# Design review: a nanobody against Brockia lithotrophica acylphosphatase

The target was acylphosphatase from Brockia lithotrophica, a member of a family of small enzymes that hydrolyse acyl phosphates. The modelled site covered one face of a helix and the strands beside it. The binder was a nanobody (VHH) of 118 residues.

Target sequence: MKRLFLRIVGRVQGVGYRAFVLREATRRGITGWVRNEPDGSVTAEVQGDDRSLSDLLLALKEGPPAARVDDLVIEERPVIPEEKSFRIAYR

Starting nanobody: QVQLVESGGGLVQPGGSLRLSCVASGFDIYTYSVNWFRQAPGKEREFVAGVFPVFGITYYADSVKGRFTVSRDDAKNTVYLQMNSLKPEDTGVYYCKRASRSPGGSLWGQGTQVTVSS

Predicted complex (target, then binder):
Amino acid sequence: MKRLFLRIVGRVQGVGYRAFVLREATRRGITGWVRNEPDGSVTAEVQGDDRSLSDLLLALKEGPPAARVDDLVIEERPVIPEEKSFRIAYR
Amino acid sequence: QVQLVESGGGLVQPGGSLRLSCVASGFDIYTYSVNWFRQAPGKEREFVAGVFPVFGITYYADSVKGRFTVSRDDAKNTVYLQMNSLKPEDTGVYYCKRASRSPGGSLWGQGTQVTVSS
């Protein structure tokens, strides 16, 4: 069980990226959140087992068809016990 | 004081191989995502391949999957790009980039020229 902070840089807003992250995280049983940032990036926190997180990271680097992912910055964060869902955040 | 330096480019025939190196100075490369980009004349830089700082994961653009391999040697503070079965379409200047926490803070190398031609 790990928790990661992600910053996704590129053409990633206005292209369905947050909905893509929600779908891919939920499908893998990953909990956390995803949010658009004022600077045009997308940020997320994602929590799950190593295999699920590895698969998610590869999917997020690819992104949905309209996106171009230039960078995916990764930082570890403390695990949040008993987190149950993944959500799109707005703040 | 911090920098990335690419090397290993050159002229090679189609079907040939090259190994590029990206050496980091002033920071530990293993704590960052590192991406390779390339730029052909008159085109935008495009993503080629990269490595995440966790899980040992490498990832590739569709155009290079099966032909290119990213690896790293943390003791030498270096990321490599092994390029096999090279095609004329692979011609360009290859850059390594350290991903940044802010959009304006990415660190780029100066680039190394790869030319694939008969």

None of these nanobodies was made or assayed, so all structures and binding effects are predictions. Residues are numbered sequentially along each chain, without an antibody numbering scheme. Each trial changed the best design so far, called the parent, and was compared with it.

## Trial 1: F55L+R101L

The binder's Phe55, in CDR2, rested against target Lys2, Leu4, Asp50, Leu53, Ser54 and Leu57. Its Arg101, in CDR3, formed a salt bridge with target Glu75 and a backbone hydrogen bond to target Arg7. Engineered into the parent, F55L+R101L was predicted to loosen binding greatly.

Leu55 retained only target Lys2, Asp50 and Leu53, while Leu101 lay against target Val73 and Glu75 without either polar bond. The binder's Ser33 and Asn35 also lost their hydrogen bonds to the target strand carrying Asp70, Asp71 and Leu72. That wider disturbance may explain the loss, but it could not be assigned to either change. The parent was kept.

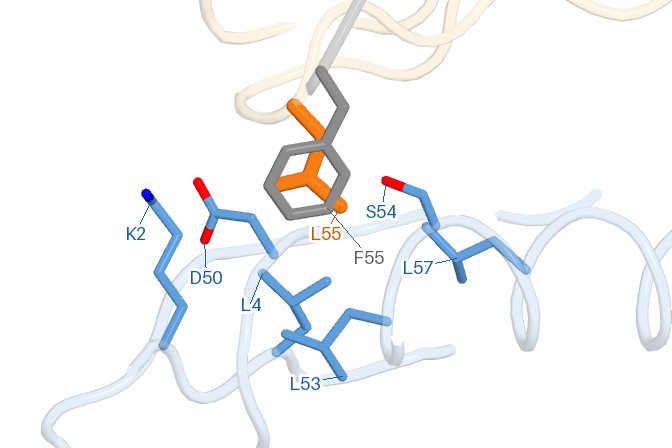
F55L is shown with the old side chain in gray, the new one in orange, and target Lys2, Leu4, Asp50, Leu53, Ser54 and Leu57 in blue. Each close-up shows one of several predicted models, with close polar atoms joined by dashes; the description keeps to bonds found in a majority of the models.

## Trial 2: S33T+R101A

Ser33, in the binder's CDR1, hydrogen-bonded to the backbone of target Leu72, and Arg101 paired with target Glu75. In the S33T+R101A variant, the modelled bond with the target was stronger than in the parent.

Thr33 kept the hydrogen bond. Ala101 gave up the salt bridge but held the backbone bond to target Arg7, which needs no long side chain. Elsewhere, the binder's Ile57 gained contact with target Leu57, and its Asn35 lost a bond to the backbone of target Asp70. The Glu75 salt bridge appeared dispensable, although neither change could be credited alone. Both were carried forward.

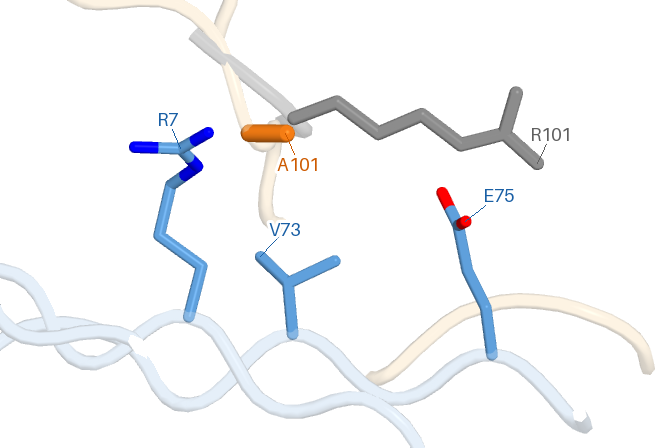
R101A is shown beside target Arg7, Val73 and Glu75.

## Trial 3: S100R

The binder's Ser100, in CDR3, only grazed target Val9, Asp71 and Val73. After S100R, the binder showed a loss in predicted affinity relative to the parent.

Arg100 brushed target Val73 alone and made no salt bridge with target Asp71. A larger side chain may fit poorly here, though such faint contacts explained little. The change was dropped.

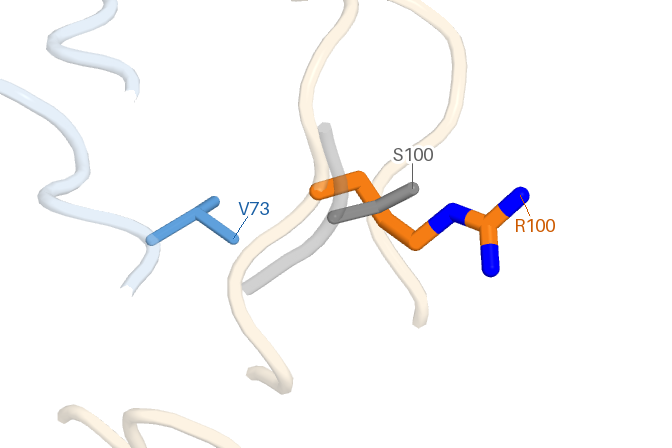
S100R is shown next to target Val73.

## Trial 4: F52W+S100M

Phe52, in the binder's CDR2, bridged Leu57 and Lys61 on the target helix and Leu72 and Ile74 on the strand. Ser100 lay at the margin of the interface. Judged against the parent, F52W+S100M conferred greatly diminished binding in the prediction.

Trp52 kept the same neighbours and added a hydrogen bond to the backbone of target Leu72. However, the binder's Thr33 lost its own bond to that backbone, and its Pro53 left target Ile74. Met100 only skimmed target Arg7 and Val73. The larger ring may have displaced its neighbours, but methionine could also have contributed. Neither change was kept.

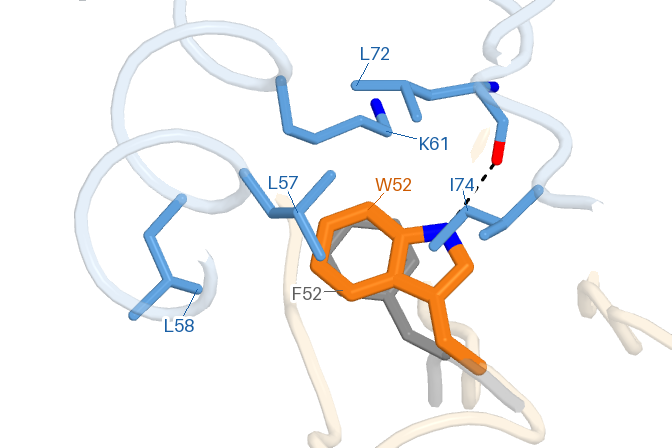
F52W is shown among target Leu57, Leu58, Lys61, Leu72 and Ile74.

## Trial 5: I57V

The binder's Ile57, in CDR2, lay along the target helix at Ser54, Leu57 and Leu58. Of the parent and the I57V variant, the better predicted binder was the variant.

Val57 stayed against target Ser54 and Leu58 but no longer reached Leu57. The contacts alone did not explain the gain; a shorter branched side chain may have sat more comfortably against the helix. This variant became the parent.

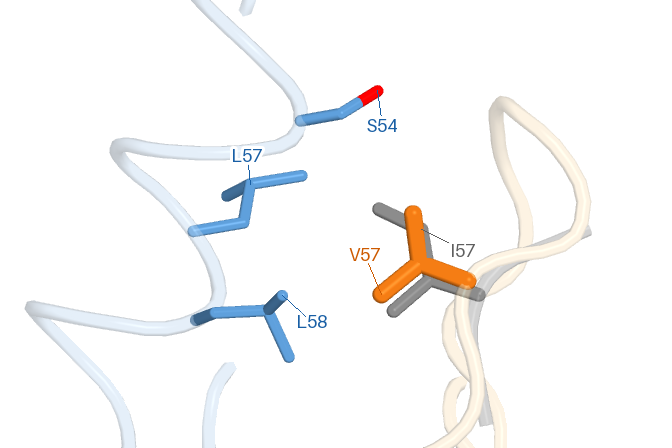
I57V is shown against target Ser54, Leu57 and Leu58.

## Trial 6: F52L

The binder's Phe52 spanned target Leu57, Lys61, Leu72 and Ile74. Introduced into the parent, F52L was predicted to loosen binding severely.

The variant could not be placed reliably on the target, so its contacts were unknown. Leucine is hydrophobic too, but it probably lacked the reach and flat surface needed to join helix and strand. Phe52 stayed.

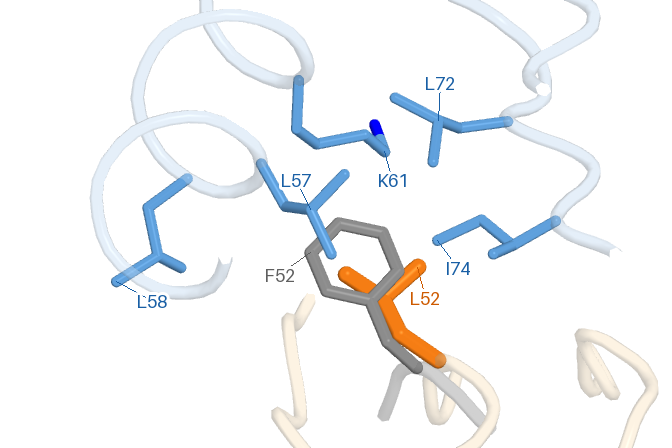
F52L is shown with target Leu57, Leu58, Lys61, Leu72 and Ile74.

## Trial 7: Y59S

Tyr59, in the binder's CDR2, leaned on target Lys61. In the Y59S variant, the computed bond with the target was weaker than in the parent.

Ser59 made only glancing contact with target Leu58 and Lys61. An aromatic ring can cover the hydrocarbon stem of a lysine, and serine was probably too short to do so. The tyrosine was retained.

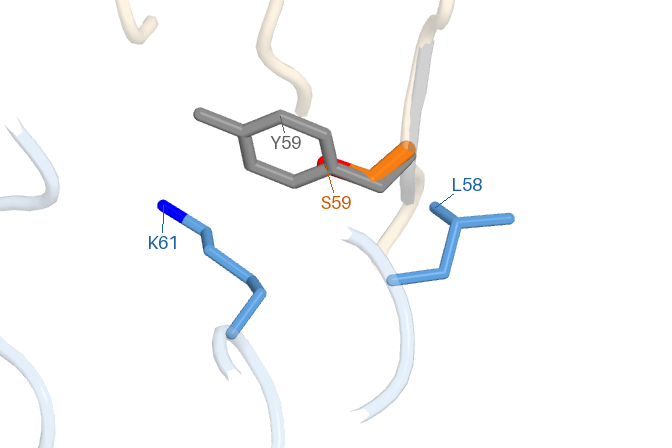
Y59S is shown near target Leu58 and Lys61.

## Trial 8: F55L+Y59K

The binder's Phe55 covered target Lys2, Leu4 and the helix from Asp50 to Leu57, while Tyr59 met target Lys61. After F55L+Y59K, the binder showed a large loss in predicted affinity relative to the parent.

No dependable model of the complex emerged. Lys59 would replace a useful ring with a positive charge near target Lys61, a plausible penalty, but this trial did not separate the changes. The parent was kept.

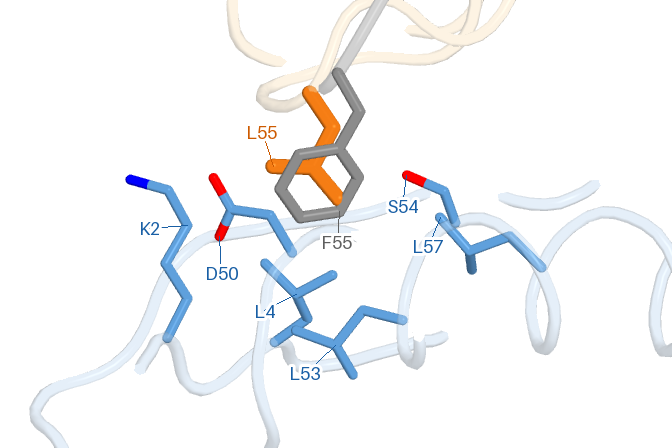
F55L is shown beside target Lys2, Leu4, Asp50, Leu53, Ser54 and Leu57.

## Trial 9: F55L

Here only the binder's Phe55 was changed, at its seat against target Lys2, Leu4, Asp50, Leu53, Ser54 and Leu57. Judged against the parent, F55L conferred improved predicted binding.

Leu55 touched just target Lys2, Asp50 and Leu53. The binder's Val54 traded target Ile74 for Lys2 and Glu76, its Ala101 settled against target Arg7, and its Ser106 lost a hydrogen bond to target Asp71. The smaller side chain may have let CDR2 seat differently. Trial 1 had produced similar Leu55 contacts, so the losses in trials 1 and 8 probably arose from the accompanying changes or the different parents. F55L was carried forward.

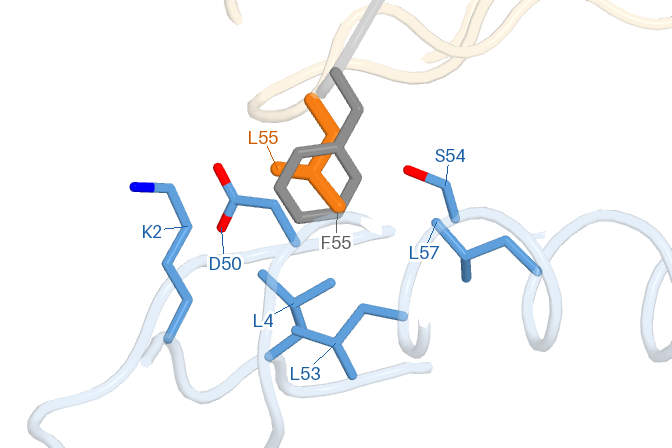
F55L is shown with target Lys2, Leu4, Asp50, Leu53, Ser54 and Leu57.

## Trial 10: V54I

Val54, in the binder's CDR2, sat against target Lys2, Leu4 and Glu76. Between the parent and the V54I variant, neither was clearly the better predicted binder.

Ile54 kept those contacts and also reached target Glu75. There seemed to be room for the extra carbon, but little to gain from placing it near a charged residue. Val54 stayed.

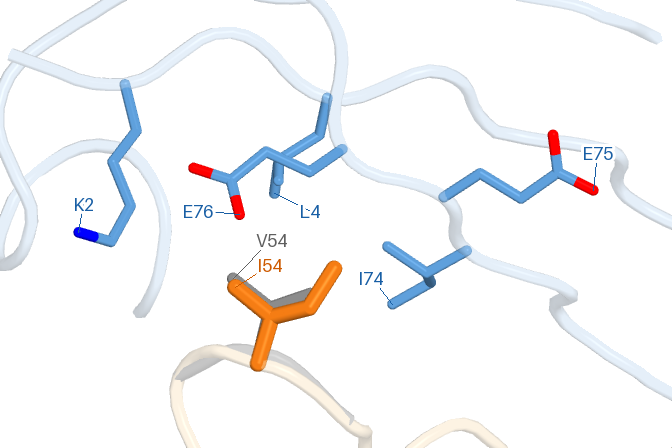
V54I is shown against target Lys2, Leu4, Ile74, Glu75 and Glu76.

## Trial 11: F52L

In the parent, which now carried Leu55, the binder's Phe52 still touched target Leu57, Lys61, Leu72 and Ile74. Engineered into this background, F52L was predicted to loosen binding greatly.

Leu52 held target Leu72 and Ile74 on the strand but lost the helix. The salt bridge from binder Lys97 to target Asp71 also disappeared, and a new hydrogen bond from binder Tyr30 to target Glu76 did not compensate. This supported the inference that the ring's value lay in spanning helix and strand. The change was dropped.

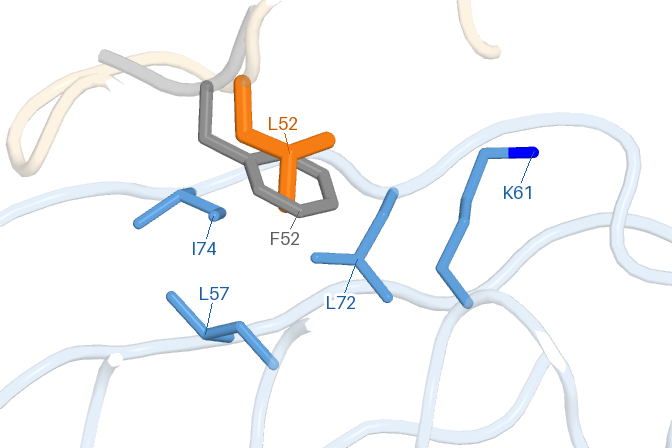
F52L is shown among target Leu57, Lys61, Leu72 and Ile74.

## Trial 12: D28T

Asp28, in the binder's CDR1, had no consistent contact with the target. In the D28T variant, the modelled bond with the target was about as strong as in the parent.

Thr28 also stayed clear of the target, which probably explained why removing the charge mattered so little. The binder's Ser106 regained its hydrogen bond to target Asp71 without evident benefit. The parent was kept.

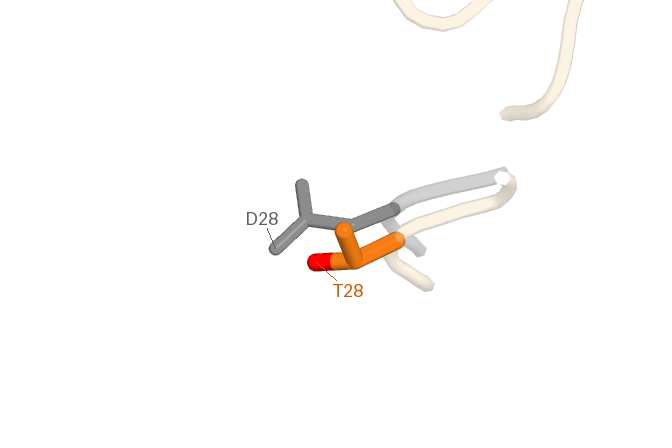
D28T is shown, with no target residue close enough to be drawn.

## Trial 13: S100T

The binder's Ser100 lightly touched target Val9, Asp71 and Val73. After S100T, the binder showed a loss in predicted affinity relative to the parent.

Like arginine earlier, Thr100 grazed only target Val73. Because even one added methyl group was unfavorable, serine may have suited the shape of the CDR3 loop, though the contacts gave no firm explanation. Ser100 stayed.

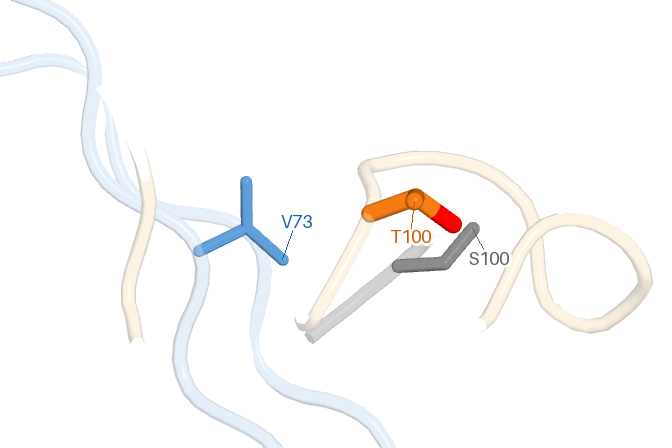
S100T is shown next to target Val73.

## Trial 14: Y59A+A101K

The binder's Tyr59 covered target Lys61, and its Ala101 rested against target Arg7. Judged against the parent, Y59A+A101K conferred sharply diminished predicted binding.

Ala59 scarcely reached target Leu58 and Lys61. Lys101 met target Val73 instead of Arg7 and formed no salt bridge with target Glu75, while the binder's Pro103 gained contact with target Asp39. Losing the ring probably hurt, as in trial 7, and a positive charge near Arg7 may have added to the cost. Their shares were unresolved, and neither change was kept.

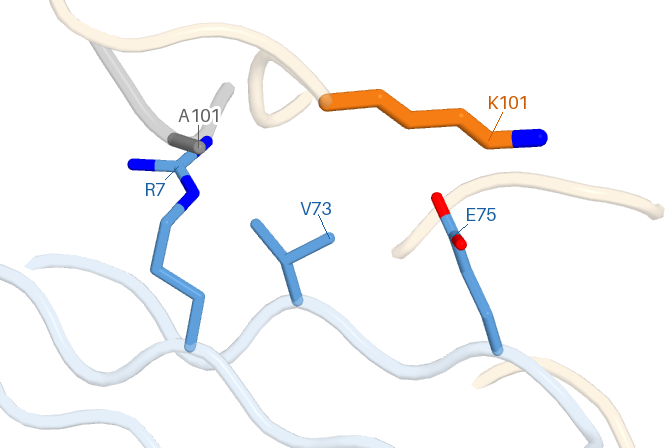
A101K is shown with target Arg7, Val73 and Glu75, with the old binder laid onto the new pose.

## Trial 15: Y30S

Tyr30, in the binder's CDR1, made no lasting contact with the target. Of the parent and the Y30S variant, neither was predicted to bind appreciably better.

Ser30 likewise remained off the interface, and the binder's Val54 lost contact with target Glu76 at no clear cost. The ring at position 30 apparently contributed little. The parent was unchanged.

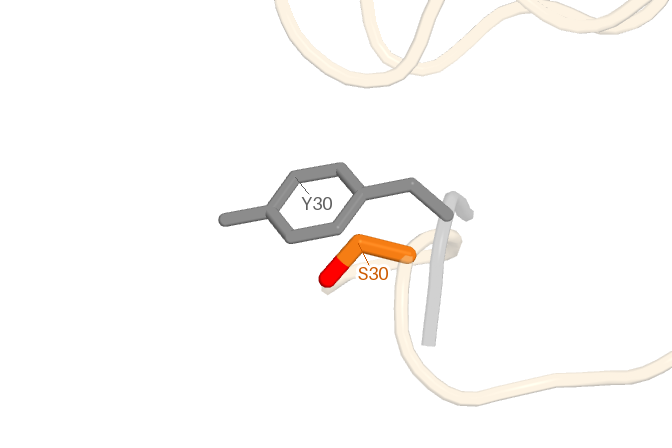
Y30S is shown, with no target residue near enough to appear.

## Trial 16: L55Y+S100W

The binder's Leu55 nestled against target Lys2, Asp50 and Leu53, and its Ser100 skimmed target Val9, Asp71 and Val73. Built into the parent, L55Y+S100W was predicted to loosen binding severely.

The variant had no trustworthy placement on the target. Both changes added bulk where single changes had favored the smaller residue, so crowding was plausible at either position. Both were discarded.

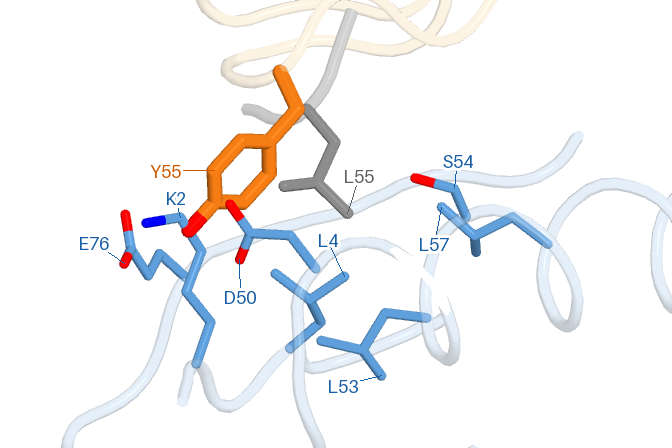
L55Y is shown near target Lys2, Leu4, Asp50, Leu53, Ser54, Leu57 and Glu76, with the variant laid onto the earlier design's pose.

## Trial 17: V54A

The binder's Val54 contacted target Lys2, Leu4 and Glu76. In the V54A variant, the computed bond with the target was much weaker than in the parent.

Ala54 reached only target Leu4, and the return of the hydrogen bond from binder Ser106 to target Asp71 did not offset the loss. Since isoleucine had been tolerated, this position seemed to need at least valine's bulk to cover the strands. Val54 was retained.

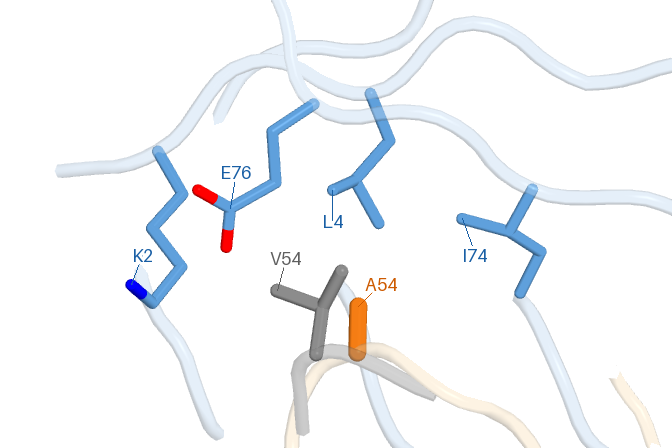
V54A is shown beside target Lys2, Leu4, Ile74 and Glu76.

## Trial 18: P53R+K97S

Pro53, in the binder's CDR2, lay against target Ile74, and Lys97, in CDR3, formed a salt bridge with target Asp71. After P53R+K97S, the binder showed a large loss in predicted affinity relative to the parent.

The complex could not be modelled with confidence. Arginine would put a flexible, charged side chain at a hydrophobic contact, and serine could not form the salt bridge. Either could have been responsible, and the parent was kept.

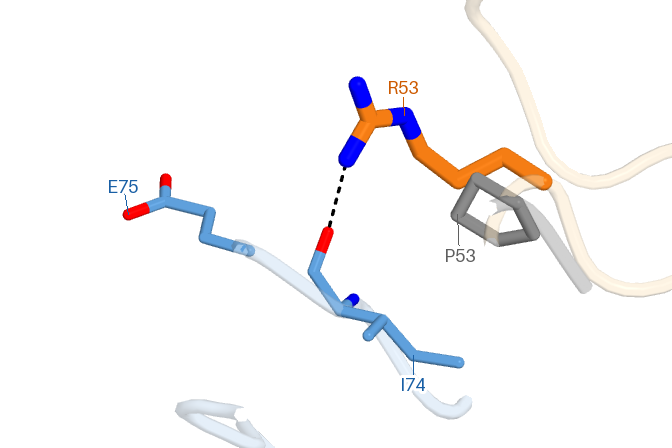
P53R is shown near target Ile74 and Glu75.

## The final design

The best design came from trial 9 and carried S33T+F55L+I57V+R101A. It was predicted to bind far better than the starting nanobody, and its interface was modelled with confidence.

Final nanobody: QVQLVESGGGLVQPGGSLRLSCVASGFDIYTYTVNWFRQAPGKEREFVAGVFPVLGVTYYADSVKGRFTVSRDDAKNTVYLQMNSLKPEDTGVYYCKRASASPGGSLWGQGTQVTVSS

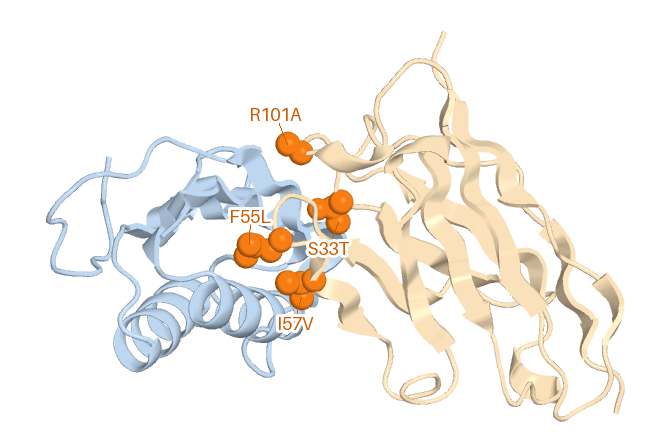
The whole final complex is shown with the target in pale blue, the binder in pale orange, and the side chains that differ from the start as orange spheres.

## What this target wants from a binder

The predictions favored a closely fitted, largely hydrophobic CDR2. The binder's Phe52 joined target Leu57 and Lys61 on the helix to Leu72 and Ile74 on the strand, with Pro53 beside it on target Ile74. Position 54 needed valine or isoleucine over target Lys2 and Leu4. Along the helix, leucine was preferred to phenylalanine at binder position 55, and valine to isoleucine at 57, even though each touched less of the target. Tyr59, together with framework Phe47, covered target Lys61.

Polar contacts lined the target strand: binder Thr33 bonded to the Leu72 backbone, while binder Asn35 and Lys97 engaged Asp71, with Ala99 alongside. These recurred in the improved designs, although none was tested by a single change. In CDR3, the predictions favored serine at 100 and were consistent with a small residue at 101, beside target Arg7; a salt bridge to target Glu75 was not required. Binder positions 28 and 30 tolerated the changes tried.

The predictions argued against shrinking binder positions 52, 54 or 59, and against enlarging 100. Tryptophan at 52, tyrosine at 55, arginine at 53, lysine at 59, serine at 97, and leucine or lysine at 101 appeared only in unfavorable pairs, so they remained suspect without being individually excluded.